The target, a MarR family DNA-binding regulator from Bacillota, poses a problem of mixed chemistry. Its largely helical site sets oily side chains among charged and polar ones, so a binder has to cover the first kind without stranding the second.

Target sequence: MRQFNESVGIEVRTLNNMIFRTLFAYEASRGVDEVTVMHGWIIGFIYENPSREIFQKDIEAEFSIAKSTVTGILKLMEKKGYIVRESVERDARLKKLVLTQKGRELHEGTVKNLDKLEKNIREGISDDELQLFFRLVHQMKLNLEDHNER

Starting binder: SSSSSSESIEELLDIAERIEDVLSRPMDEENREEIRELMKEFEEVLEKSDISPDTKEFLELFIKVLEDYLDAGDIENLSFFAQFLIVFIENLQ

Structure prediction before any mutation:
Amino acid sequence: MRQFNESVGIEVRTLNNMIFRTLFAYEASRGVDEVTVMHGWIIGFIYENPSREIFQKDIEAEFSIAKSTVTGILKLMEKKGYIVRESVERDARLKKLVLTQKGRELHEGTVKNLDKLEKNIREGISDDELQLFFRLVHQMKLNLEDHNER
Amino acid sequence: SSSSSSESIEELLDIAERIEDVLSRPMDEENREEIRELMKEFEEVLEKSDISPDTKEFLELFIKVLEDYLDAGDIENLSFFAQFLIVFIENLQ
Repeated sequence: MRQFNESVGIEVRTLNNMIFRTLFAYEASRGVDEVTVMHGWIIGFIYENPSREIFQKDIEAEFSIAKSTVTGILKLMEKKGYIVRESVERDARLKKLVLTQKGRELHEGTVKNLDKLEKNIREGISDDELQLFFRLVHQMKLNLEDHNER
Repeated sequence: SSSSSSESIEELLDIAERIEDVLSRPMDEENREEIRELMKEFEEVLEKSDISPDTKEFLELFIKVLEDYLDAGDIENLSFFAQFLIVFIENLQ
């Protein structure tokens, strides 16, 4: 017999899946395929660090992904024309990752779609209700951090 | 990809959903082993599929991302990206 009539975990998972489906649909409406949507987290990382030289090891560390896996992803992104590798002056063997104009425009379009998603998901919800929602979610995260082992 | 590959896509989706189901349980060594077997099954089905080469290459890389998170014990990211994988495969149909 279940102790609770409703599950926080089920509702969060359901909402998250709906958010993903909505993002895929928004990206598709501007001609971005599903594979390209999946590049967004790495492209976004490079885009949001414009004054920093980003190397493959930085991707490995930021996302905790193995070197061989990152190598494969970066080759695919390079093949699609979103990034290039450039030598740095201090050591020609070091290759920094640089977004192409195509890569920058891809990310900028995704940001606009994320903003659209945020606006739509908030529709019909008052500011007071949103503040309560954010406070409740924050408390739930704190409860799990106290008991969660990684 | 609009005709004969739909059977392979449904099989991949079933495996991804089973991975996510195991992830919803307490994570012990038995469940970790089950996830590894499902990932291997996913790779085997994918290799034999007639899905487009670009999509196949991507899915091969994505399953490696999941393996890396499983190996690192990062169950939160593993669960997040497994859910994302399911949605990705659904959109291939």

Every structure and outcome here is computed, and nothing was measured. Mutations are always in the binder, and each design is compared with the baseline, the best design so far.

Problem: What do F84L and N91F do in helix 4?

Solution: They far outperform the start in silico and become the baseline. Position 91 leaves target E34 to lay a ring against F24 and A28, while L84 trades target F20, F24 and M38 for V37. The new aromatic packing may help, but neither mutation is isolated.

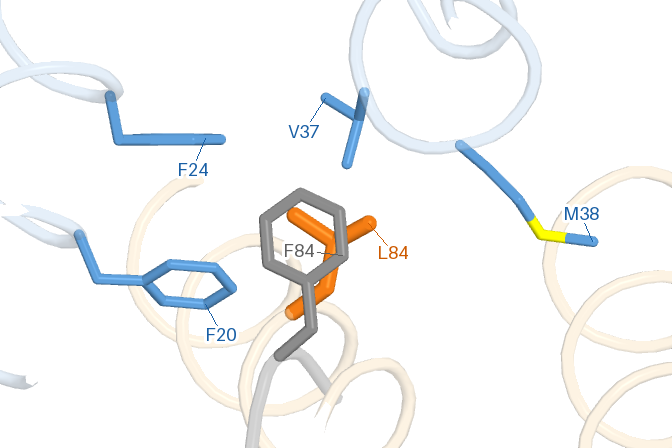
F84L beside target F20, F24, V37 and M38, with the old side chain gray, the new one orange and target residues blue. Only one of the repeated predictions is pictured each time, with dashes for its possible hydrogen bonds; only those that persist from model to model count as bonds in the text.

Problem: How do Q83M and I86A fare in the same helix?

Solution: The pair is predicted to be damaging. Methionine stays against target F20 but cannot keep glutamine's hydrogen bond to N16. Position 86 has no lasting contact either way, so any effect there is probably indirect.

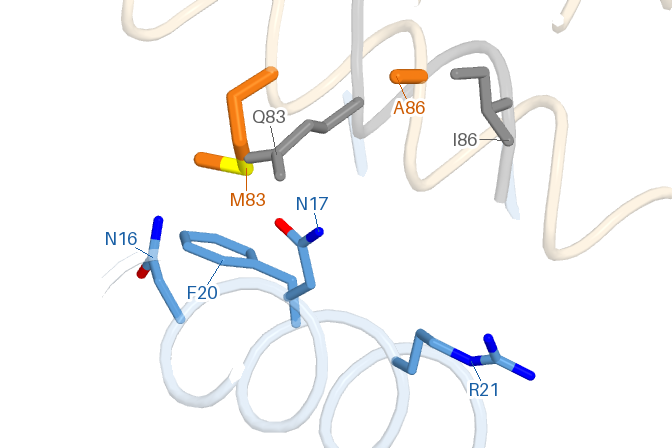
Q83M and I86A with target N16, N17, F20 and R21.

Problem: What happens with F58H and V65T in helix 3?

Solution: The design is predicted to bind more weakly. Histidine meets target V35 and L76 in place of E34, V37, M38 and H39, and threonine loses valine's contact with M38. Both add polarity among oily neighbours, a plausible cost.

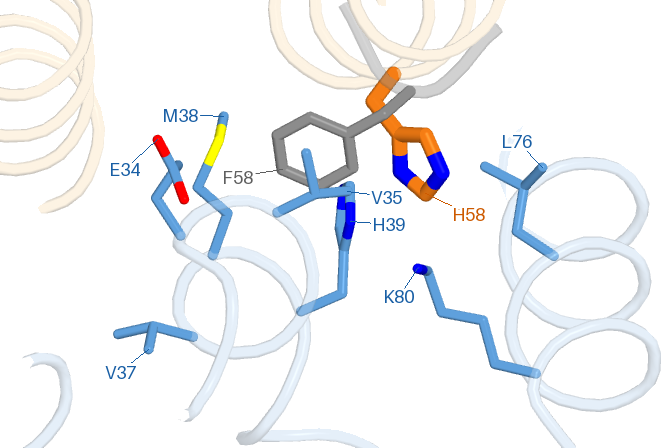
F58H with target E34, V35, V37, M38, H39, L76 and K80.

Problem: What about E47K, F58A and a return to phenylalanine with L84F?

Solution: This design is superior by the score, and all three carry forward. A58 sits against target V35 and hydrogen bonds through its backbone to H39. F84 regains target F20, F24 and M38, while K47, in helix 2, has no stable partner. Less bulk at 58 may let the helix settle closer, though the credit cannot be divided.

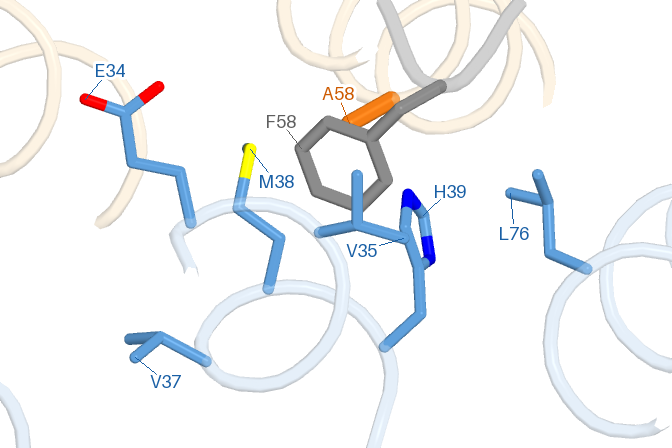
F58A with target E34, V35, V37, M38, H39 and L76.

Problem: How does helix 3 respond to D54E and F62R?

Solution: The pair underperforms in silico. E54 gains a salt bridge to target K80 but comes near the like charge of D33. R62 keeps the ring's partners, target M38 and H39, and hydrogen bonds to the M38 backbone. Repulsion, or a partly buried charge, may outweigh these gains.

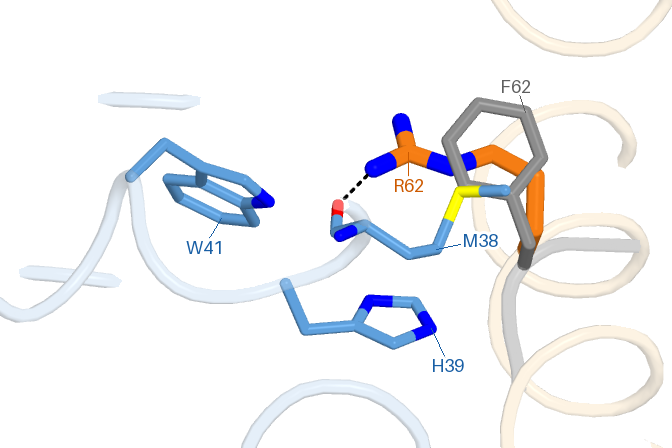
F62R with target M38, H39 and W41.

Problem: And L61H, F62R and F88Y together?

Solution: They are predicted to be severely damaging. Previously, L61 lay against target G72, I73 and L76, F62 against M38 and H39, and F88 against F24, E34, V37 and M38. The mutant cannot be placed reliably, so its contacts are unknown. Adding polarity to these largely hydrophobic patches is a likely cause.

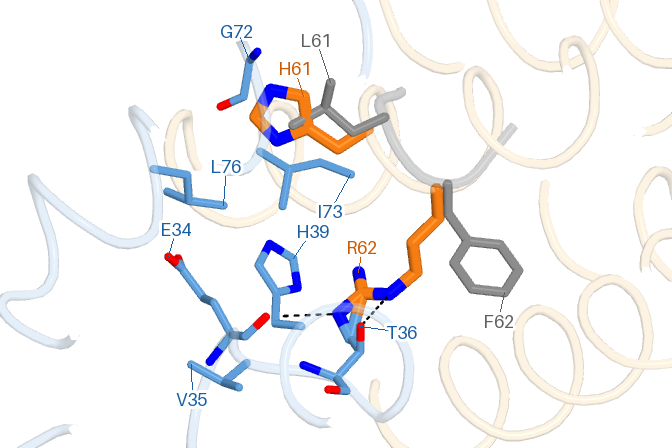
L61H and F62R with target E34, V35, T36, H39, G72, I73 and L76.

Problem: Does E20D in helix 1 make a difference?

Solution: It is predicted to be tolerated, and the baseline stands. The shorter acid still forms the salt bridge to target R13, so its length appears unimportant.

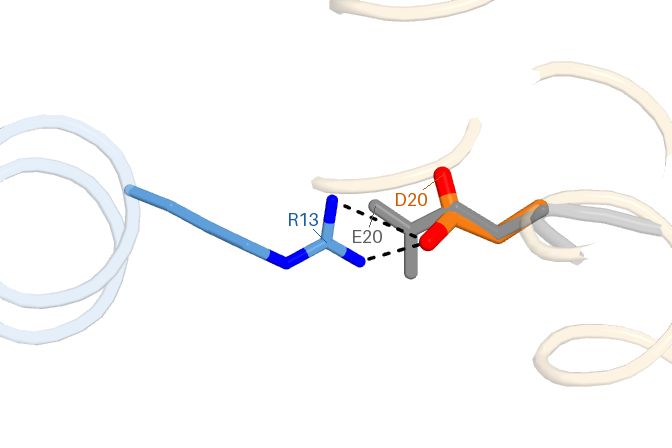
E20D with target R13.

Problem: What follows from F62H and F91D?

Solution: The design is level with the baseline by the score and is not kept. H62 gives up target M38 and H39 and only grazes T36, while D91 keeps F24 but loses A25 and A28. New contacts elsewhere, including binder E57 with target K79 and binder F80 with target W41, may compensate.

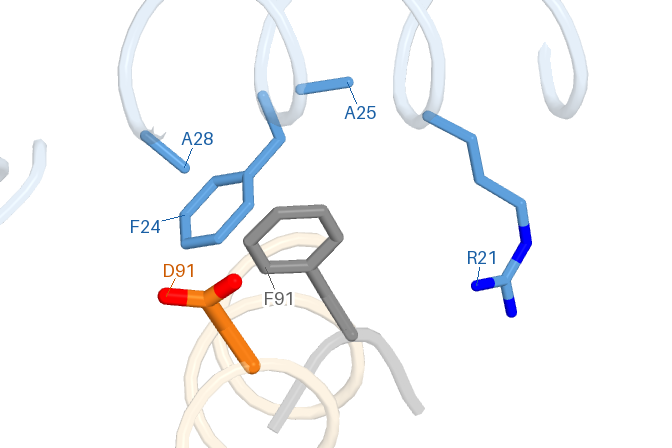
F91D with target R21, F24, A25 and A28.

Problem: What does Q83M do alone?

Solution: Predicted binding is essentially unchanged, and glutamine stays. Methionine exchanges hydrogen bonds to target N16 and N17 for packing against R13 and F20. This casts suspicion on I86A in the earlier pair, although the baseline has changed since.

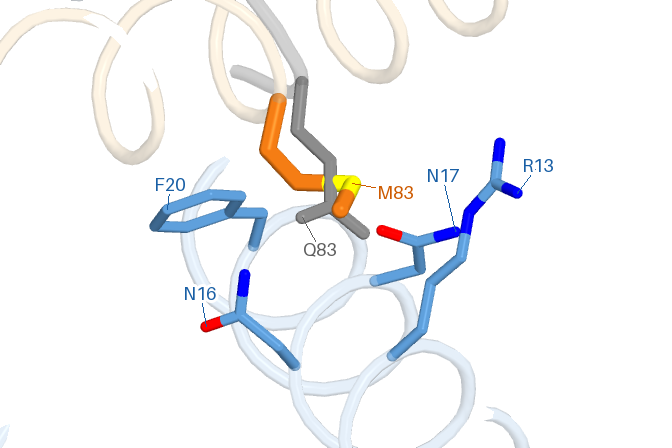
Q83M with target R13, N16, N17 and F20.

Problem: How do L59G and L61F play out in helix 3?

Solution: The design is predicted to bind much more weakly. G59 hardly reaches target M38, which leucine covered, and F61 keeps G72 and I73 but loses L76. Glycine also tends to destabilize helices, so both packing and fold may suffer.

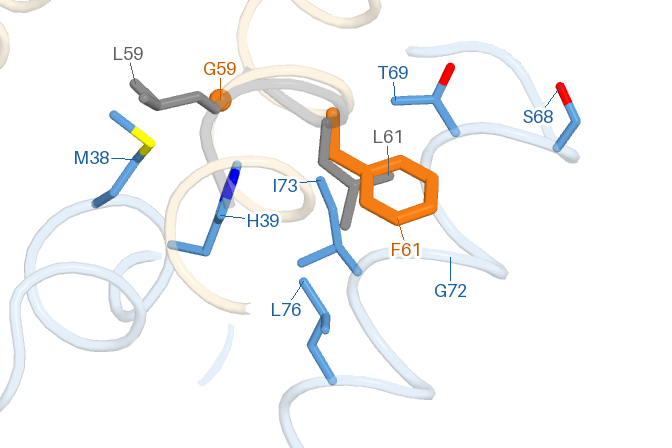
L61F and L59G with target M38, H39, S68, T69, G72, I73 and L76.

Problem: What is the effect of V65A, also in helix 3?

Solution: It is predicted to be advantageous and joins the baseline. Alanine gives up valine's contact with target I65 and merely brushes T69. Elsewhere, binder D54 pairs with target K79 and binder A58 reaches target M38. A smaller, helix-friendly residue may seat the whole helix better, something the polar, branched threonine tried earlier would not offer.

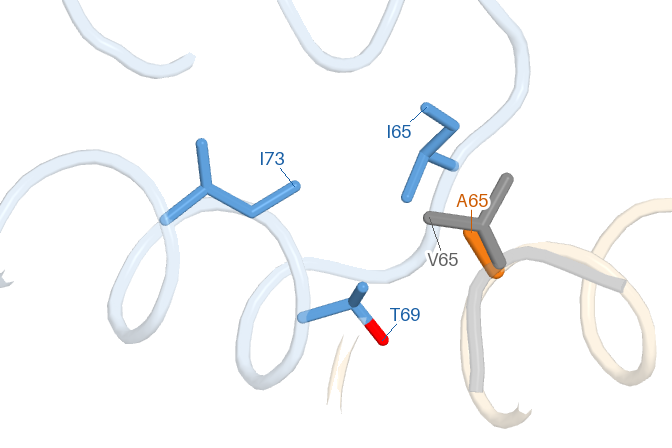
V65A with target I65, T69 and I73.

Problem: What if F62M is combined with L92M?

Solution: The result is inferior by the score. M62 meets the same target residues as the ring did, M38 and H39, while M92, in helix 4, loosens leucine's contact with target E34. These small changes do not clearly explain the drop.

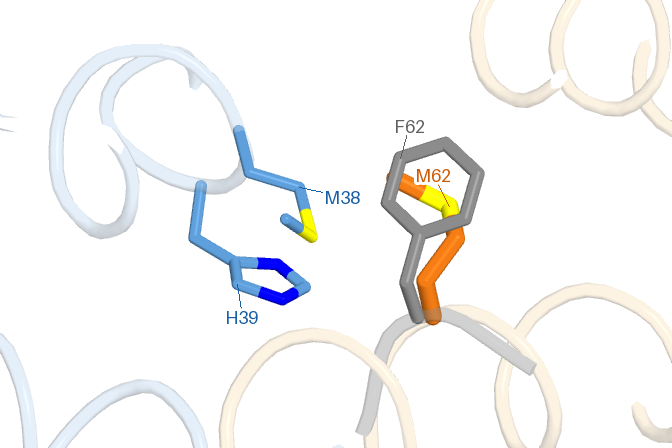
F62M with target M38 and H39.

Problem: How do N77R and Q83S perform in helix 4?

Solution: They underperform in silico. R77 newly reaches target F63 and the backbone of E62. Serine, however, loses glutamine's hydrogen bonds to target N16, N17 and the R13 backbone, and scarcely contacts F20. Since methionine was tolerated alone, reach may matter more at 83 than polarity.

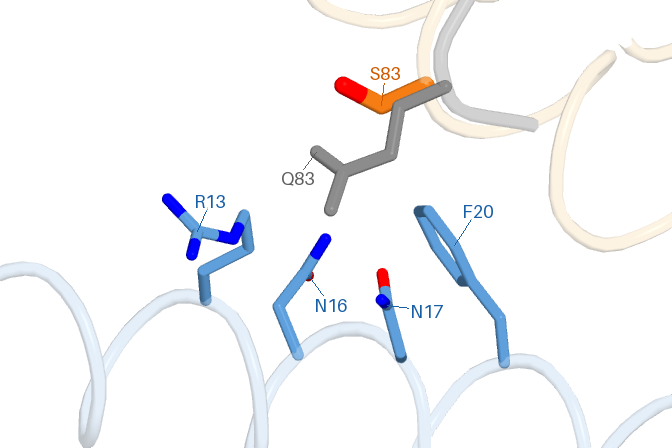
Q83S with target R13, N16, N17 and F20.

Problem: What does L92M do by itself?

Solution: It is neutral in silico and is not adopted. Contact with target E34 fades again, at no evident cost. That points to F62M as the liability in the earlier pair, perhaps because a flexible chain fills the space less well than a ring.

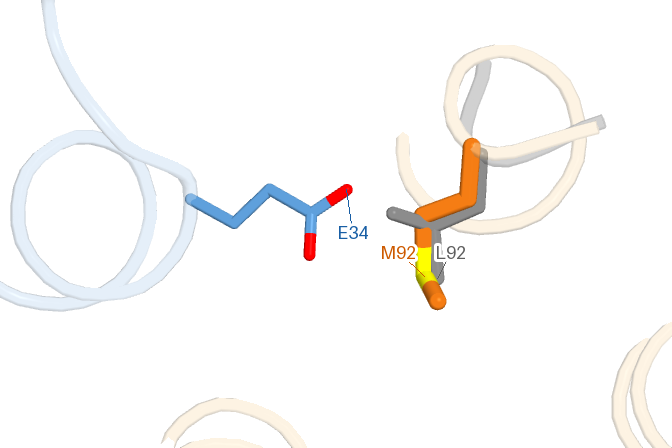
L92M with target E34.

Problem: Does E11Q in helix 1 matter?

Solution: The design ties with the baseline by the score, so E11 remains. Neither side chain has a persistent target contact, which probably explains why the charge is dispensable.

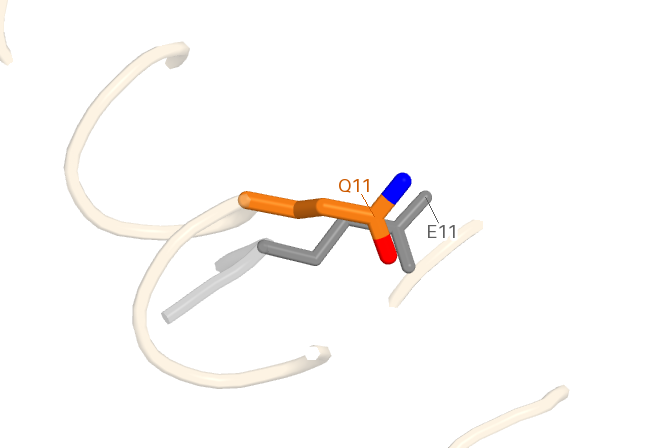
E11Q, with no target residue near enough to draw.

Problem: What comes of F62M, K64M and A72K in helix 3?

Solution: Much weaker binding is predicted. M62 still meets target M38 and H39. M64 rests on target S68 and T69, where lysine only skimmed T69, and K72 newly hydrogen bonds to the backbone of target S64. Yet binder Q83 loses target F20, and binder F88 loses target V37. The added contacts may pull helix 4 out of place, compounding F62M.

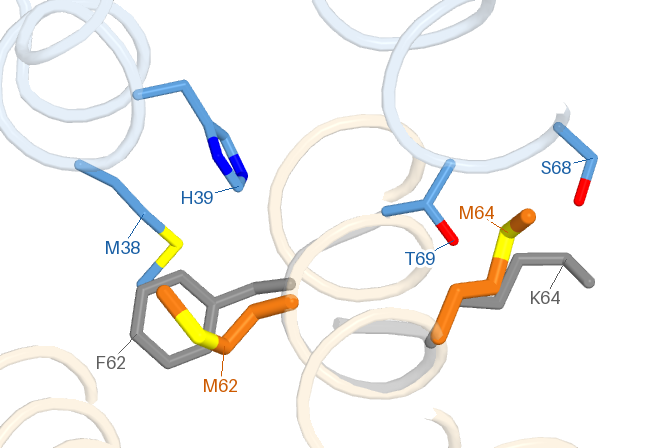
F62M and K64M with target M38, H39, S68 and T69.

The best design overall carries E47K, F58A, V65A and N91F. It far outperforms the start in silico, and its interface is predicted with confidence.

Final binder: SSSSSSESIEELLDIAERIEDVLSRPMDEENREEIRELMKEFEEVLKKSDISPDTKEALELFIKALEDYLDAGDIENLSFFAQFLIVFIEFLQ

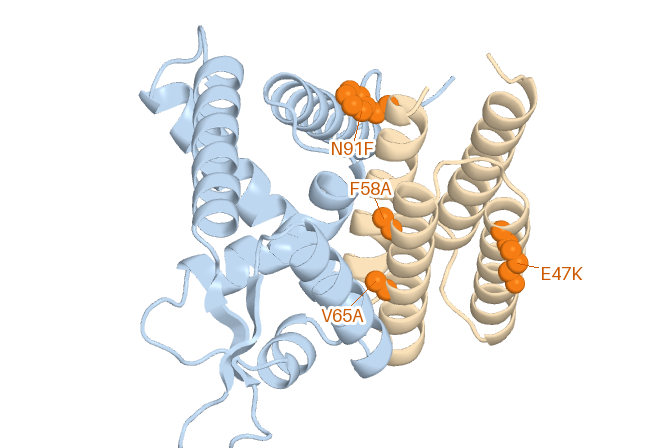
The final complex, with the target pale blue, the binder pale orange and side chains that differ from the start as orange spheres.

The predictions favor a hydrophobic interface carried by helices 3 and 4. In helix 4, binder F80, F84, V87 and F88 cover the patch around target F20, F24, V37 and M38. Binder F91 extends that cover to target A28, although aspartate there was tolerated alongside F62H. In helix 3, the favored arrangement puts binder L59 and F62 against target M38, binder L61 against target G72, I73 and L76, and small alanines at 58 and 65, with only V65A shown to help on its own.

Polar residues complete the modelled interface. Position 20 takes either acid opposite target R13, and 83 suits a long side chain, glutamine or methionine, near target F20. Binder D54 and E90 pair with target K79 and R21, and binder D68 hydrogen bonds to target A66 and T69, though none of these was tested in isolation.

The predictions argue against methionine or arginine at 62. With less certainty, since these came in combinations, they also disfavor glycine at 59, rings at 61, serine at 83 and added polarity at 58, 65 or 88. Extra contacts at the rim are not expected to repay a disturbed hydrophobic core.